The target is a DUF306 domain-containing protein from Intrasporangiaceae.

Target sequence: MGDELSGTAWTVVELSGEPTQEPRPQVRFGEDGRVSGTTGVNRLIGTYAVDADGLLDLKGATTLMAGPEAAMRQESALLRAIGAPVPFTLSADRLELAAPDGSVGVVLVPAAGDPVLV

Starting nanobody, numbered sequentially along the chain: EVQLLESGGGLVQPGGSLRLSCAASGRTSSTNAMGWFRQAPGKGREFVATIFWSLGLTYYGDSVKGRFTISRDNSKNTAYLQMNSLRAEDTAVYYCAATTKRLFIRDDPEDYDYWGQGTQVTVSS

All structures and binding effects here are model predictions, and experiments might show something different.

The first mutant is S54R, in the binder's CDR2 loop, where Ser54 only grazes the target's Thr47. It scores below the starting design, which remains the parent. The calculation cannot place this mutant reliably on the target, so there are no new contacts to interpret. A long, charged side chain may be hard to accommodate here.

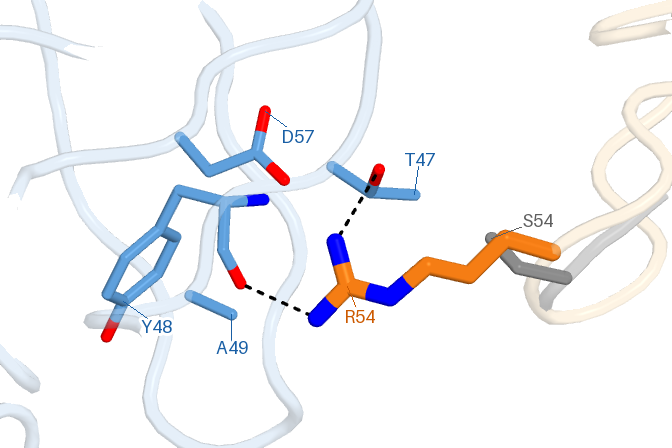
S54R near target Thr47, Tyr48, Ala49 and Asp57, with the old side chain gray, the new one orange and target residues blue. Each close-up shows one of several predicted models, with close polar atoms joined by dashes; some don't hold up in repeat predictions, and the text doesn't count them.

L55I/L103F changes both CDR2 and CDR3. The binder's Leu55 rests on target Gly33 and Thr47, while its Leu103 lies against Lys59, Gly60, Leu79 and Ile82. Computed binding goes up, and this mutant becomes the parent. Ile55 trades Gly33 for Arg34, Phe103 keeps the leucine's partners and adds Leu44 and Leu58, and the binder's Arg102 now leans on Gly83. The ring probably fills a hydrophobic pocket more completely, although either substitution could be responsible for the gain.

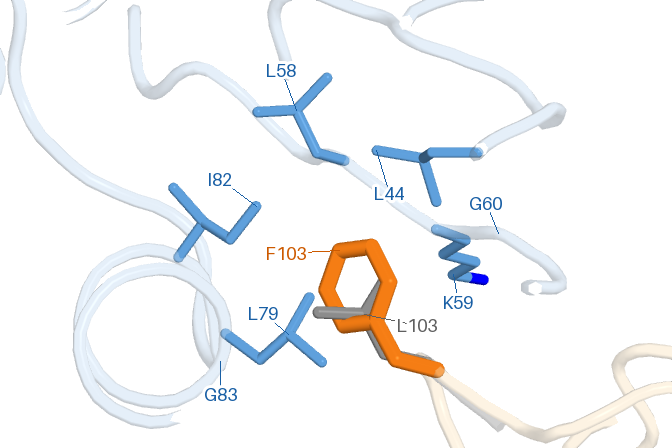
L103F among target Leu44, Leu58, Lys59, Gly60, Leu79 and Ile82.

F52L/F104T replaces two binder rings. Phe52 covers target Gly46, Gly60 and Ala61, while Phe104 lies over Gly60 and Ala61 and makes backbone hydrogen bonds with Gly60 and Thr62. The predicted effect is strongly negative, and no dependable binding arrangement emerges. Glycine and alanine leave the backbone exposed as a surface that suits flat rings, so losing either phenylalanine could be costly.

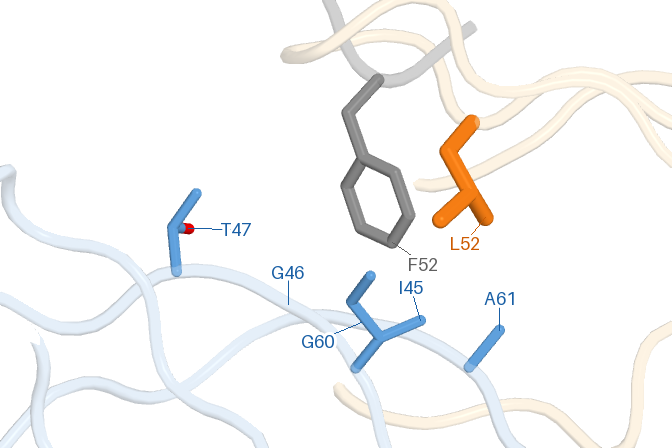
F52L beside target Gly46, Thr47, Gly60 and Ala61.

In N32T/L57F, the binder gives up Asn32 in CDR1, which touches target Lys59, and Leu57 in CDR2, which touches Ile45. The mutant scores about level with the parent and is not carried forward. Thr32 still meets Lys59, and Phe57 keeps Ile45 while reaching Arg34. Both positions may tolerate these substitutions, unless opposing effects cancel.

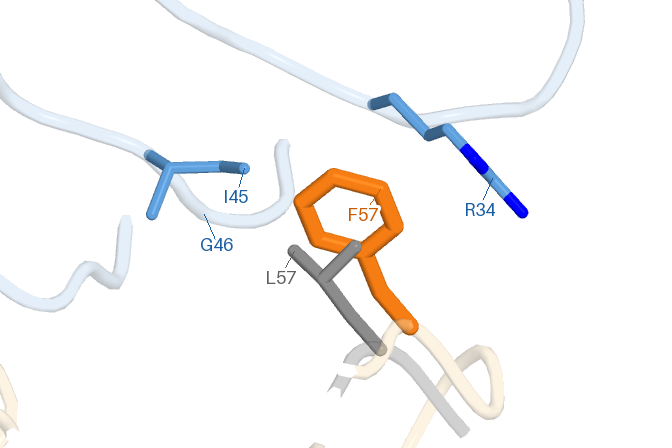
L57F next to target Arg34, Ile45 and Gly46.

F52V/I55L puts valine in place of the ring over target Gly46, Gly60 and Ala61, and restores leucine where the binder's Ile55 meets Arg34 and Thr47. It underperforms the parent in silico by a wide margin, with no trustworthy model of the complex. Because Leu55 is compatible with the starting interface, shrinking Phe52 is the likelier cause, though it is not tested alone.

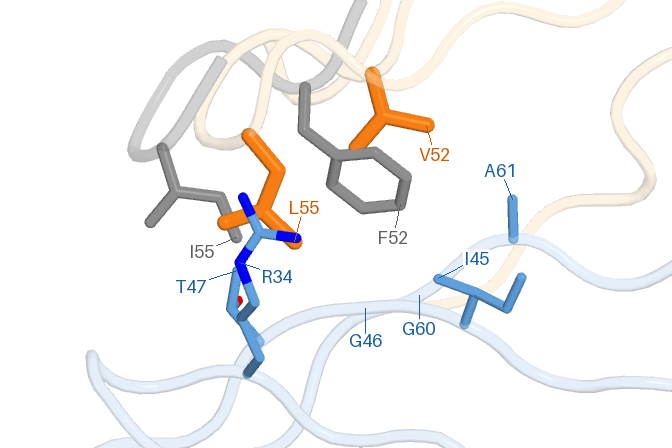
F52V/I55L with target Arg34, Gly46, Thr47, Gly60 and Ala61.

I105R/D107S alters CDR3 near the target's Leu64, which Ile105 presses against and Asp107 only brushes. The calculation favors this mutant, making it the new parent. Arg105 keeps the contact with Leu64, and Ser107 remains peripheral. Elsewhere in the binder, Asp108 settles against Leu64 and Asn32 gains a hydrogen bond to Lys59. Arginine may lay its hydrocarbon stem on the leucine while keeping its charge in water, but removing the aspartate could matter as well.

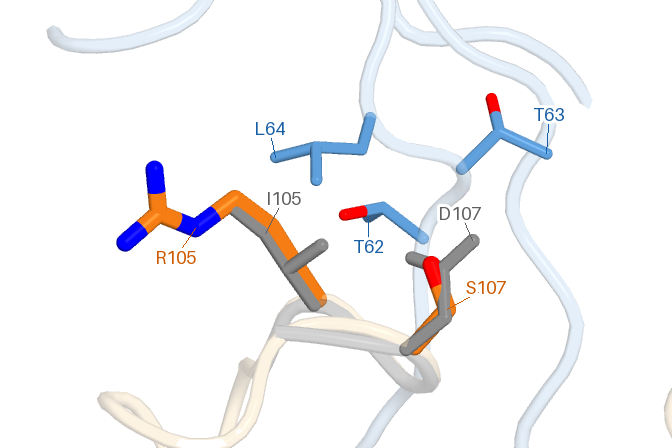
I105R/D107S alongside target Thr62, Thr63 and Leu64.

Y59V is a single substitution in CDR2. The binder's Tyr59 sits on target Ile45, and its hydrogen bond to Arg43 in the starting design is already absent from the parent. Computed binding goes up sharply, and Val59 is carried forward. Valine still touches Ile45, while the bond between binder Asn32 and target Lys59 disappears. A compact hydrophobic side chain may fit Ile45 more comfortably, but the contacts do not explain so large a gain.

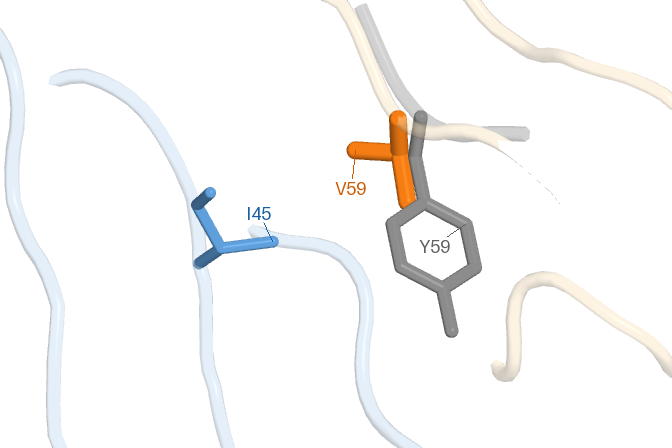
Y59V against target Ile45.

F52L/I55T changes the binder's Phe52, now spanning target Gly46, Thr47, Gly60 and Ala61, and its Ile55, which lies on Arg34 and Thr47. The mutant scores far below the parent. Leu52 reaches only Gly46, and Thr55 only Thr47. The smaller side chains seem to leave part of the target's strand surface uncovered, and both may contribute to the loss.

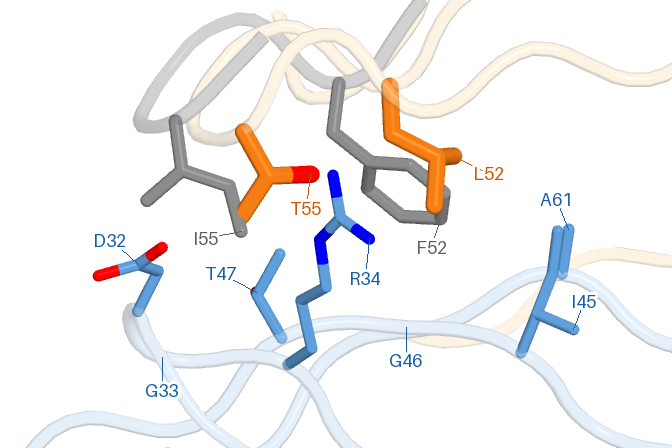
F52L/I55T near target Arg34, Ile45, Gly46, Thr47 and Ala61.

With F103W, the substitution falls on the binder ring surrounded by target Leu44, Leu58, Lys59, Gly60, Leu79 and Ile82. The predicted effect is negative, so Phe103 stays. Tryptophan retains all those neighbors and even adds hydrogen bonds to the backbone of Leu58 and Ile82, but the binder's Arg102 no longer leans on Gly83. The larger ring may crowd the pocket, at a cost that the extra hydrogen bonds do not repay.

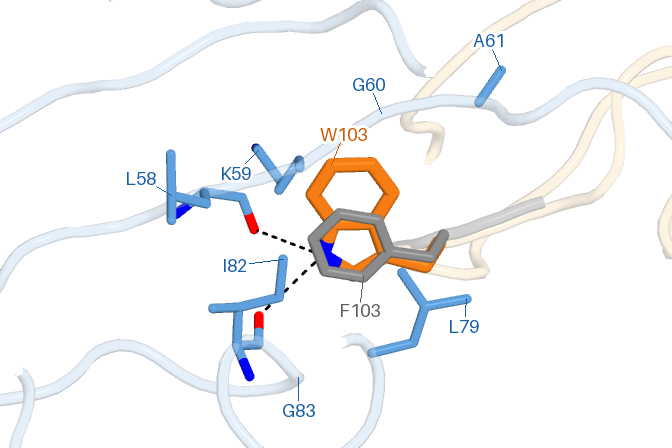
F103W amid target Leu58, Lys59, Gly60, Leu79, Ile82 and Gly83.

F52Y/F104Y adds a hydroxyl to each of two binder rings. Phe52 contacts target Gly46, Thr47, Gly60 and Ala61, and Phe104 covers Gly60 and Ala61 while pairing with the target's backbone. The calculation strongly disfavors this mutant. Tyr104 keeps the old contacts, whereas Tyr52 hydrogen-bonds to the backbone of Ile45 and Ala61 and loses its packing against Ala61. The binder's Asn32 regains its bond to Lys59, and its Arg106 stops resting on Thr62. Burying a hydroxyl may cost more in lost hydration than the new bonds return, though neither tyrosine can be singled out.

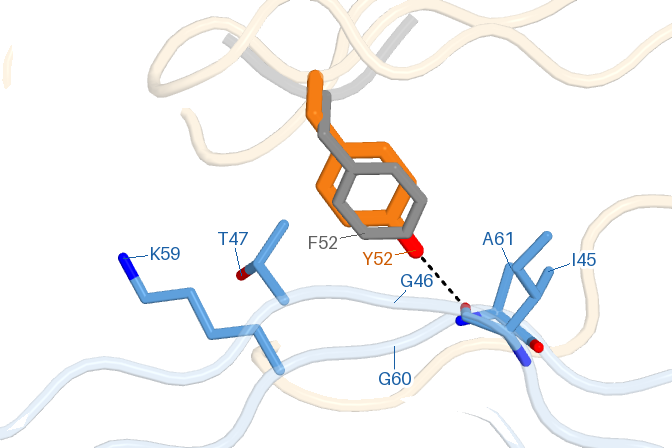
F52Y with target Ile45, Gly46, Thr47, Gly60 and Ala61.

F103L/F104N changes adjacent CDR3 residues: Phe103 in the pocket lined by target Leu44, Leu58, Leu79 and Ile82, and Phe104 over Gly60 and Ala61. Computed binding goes down steeply, and the nanobody's placement becomes uncertain. Leu103 is accommodated in the starting design, which casts suspicion on the small, polar Asn104, although a less well filled pocket may add to the loss.

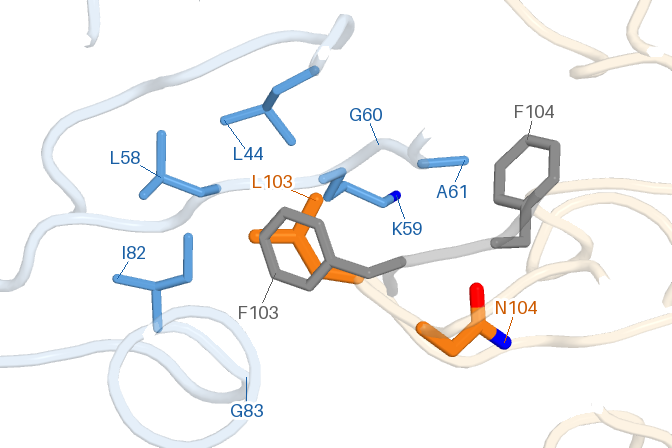
F103L/F104N near target Leu44, Leu58, Gly60, Ala61 and Ile82.

In L57N/F103D, polar side chains replace the binder's Leu57, which now lies across target Arg34, Ile45 and Gly46, and its Phe103 in the hydrophobic pocket. This mutant greatly underperforms the parent in silico and yields no convincing complex. Placing a carboxylate among leucines and isoleucine is probably expensive, and Asn57 may give up useful nonpolar contact too.

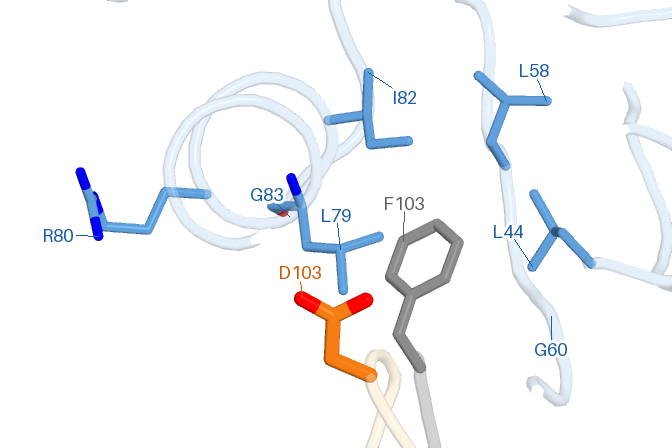
F103D, overlaid on the parent's pose, among target Leu44, Leu58, Leu79 and Ile82.

F52L/R105S pairs a substitution of the ring on target Gly46, Thr47, Gly60 and Ala61 with one of the arginine on target Leu64. It scores below the parent. Leu52 again touches only Gly46, and the binder's Ile55 and Leu57 both lose Arg34. Ser105 stays against Leu64 and hydrogen-bonds to Thr62, while binder Phe104 gains a backbone hydrogen bond to Thr62 and Asn32 bonds to Lys59. These additions may explain why the drop is milder than in the other F52L mutants, but the accompanying substitutions differ, so serine's own effect is unknown.

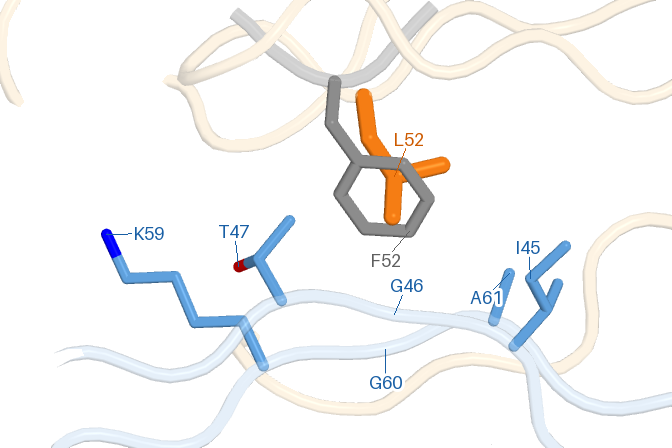
F52L facing target Gly46, Thr47, Lys59, Gly60 and Ala61.

L57D/R105M introduces a charge where the binder's Leu57 meets target Arg34, Ile45 and Gly46, and removes one where its Arg105 meets Leu64. The predicted effect is large and negative. Asp57 keeps only Ile45 and forms no salt bridge with Arg34. Met105 still touches Leu64, but the binder's Arg106 loses both its packing and its backbone hydrogen bond with Thr62. Binder Arg102 is no longer close to the like charge of Lys59, yet any relief seems outweighed by the contacts lost in both loops.

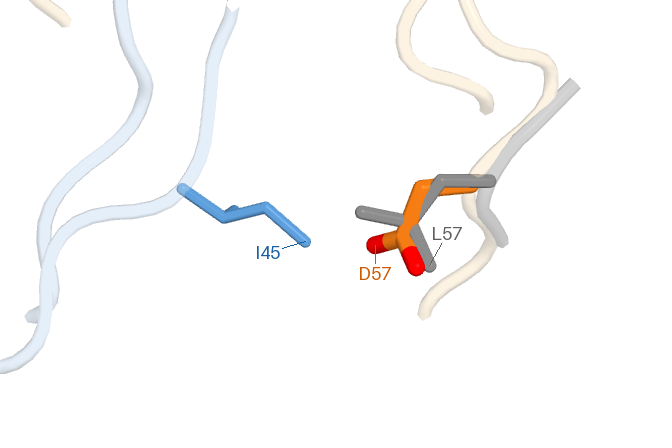
L57D beside target Ile45, with the parent overlaid on the mutant's pose.

R105F changes only the binder arginine that rests on target Leu64. It is heavily disfavored by the calculation, and the parent is kept. Phe105 touches both Leu64 and Thr62, so the contacts do not account for the result. Arginine's charge or flexibility may suit this spot better than a rigid, nonpolar ring.

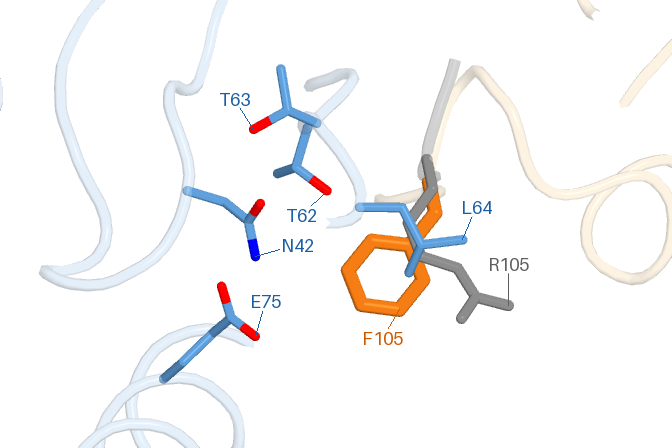
R105F near target Asn42, Thr62, Thr63, Leu64 and Glu75.

The best design overall carries L55I/Y59V/L103F/I105R/D107S. It scores far above the starting nanobody, and its interface is predicted with confidence.

Final sequence: EVQLLESGGGLVQPGGSLRLSCAASGRTSSTNAMGWFRQAPGKGREFVATIFWSIGLTVYGDSVKGRFTISRDNSKNTAYLQMNSLRAEDTAVYYCAATTKRFFRRSDPEDYDYWGQGTQVTVSS

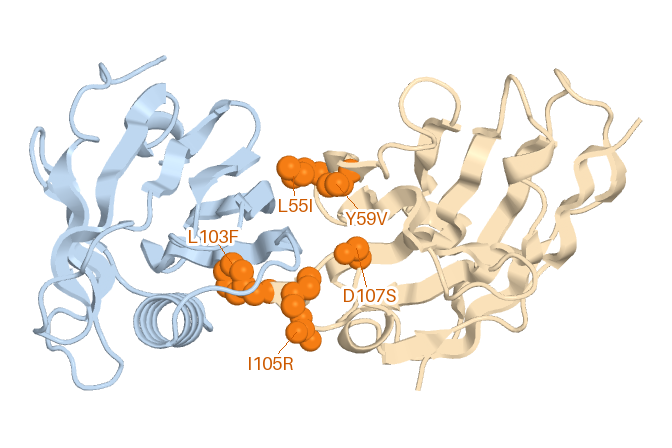
The whole final complex, with the target pale blue, the binder pale orange and side chains that differ from the start as orange spheres.

The predictions favor a binder whose CDR3 pairs with the target's backbone at Gly60 and Thr62, here through Arg102, Phe104 and Arg106. Arg102 also forms a salt bridge with target Asp57, although no mutant tests its importance. At binder position 103, phenylalanine appears the best fit of those tried for the pocket of Leu44, Leu58, Leu79 and Ile82. Phenylalanines at 52 and 104 cover the small residues around target Gly60 and Ala61, and every mutant that replaces either is disfavored, though each carries two substitutions.

Around these rings, the calculation prefers aliphatic side chains in CDR2: Ile55 and Leu57 across target Arg34 and the strand from Ile45 to Thr47, and especially the compact Val59 on Ile45. Near target Leu64, it favors the binder's Arg105 together with Ser107. The predictions argue against arginine at 54, tryptophan at 103 and phenylalanine at 105. On the less direct evidence of paired substitutions, they also argue against smaller or hydroxyl-bearing side chains at 52 and 104, and against polar or acidic ones at 57 and 103.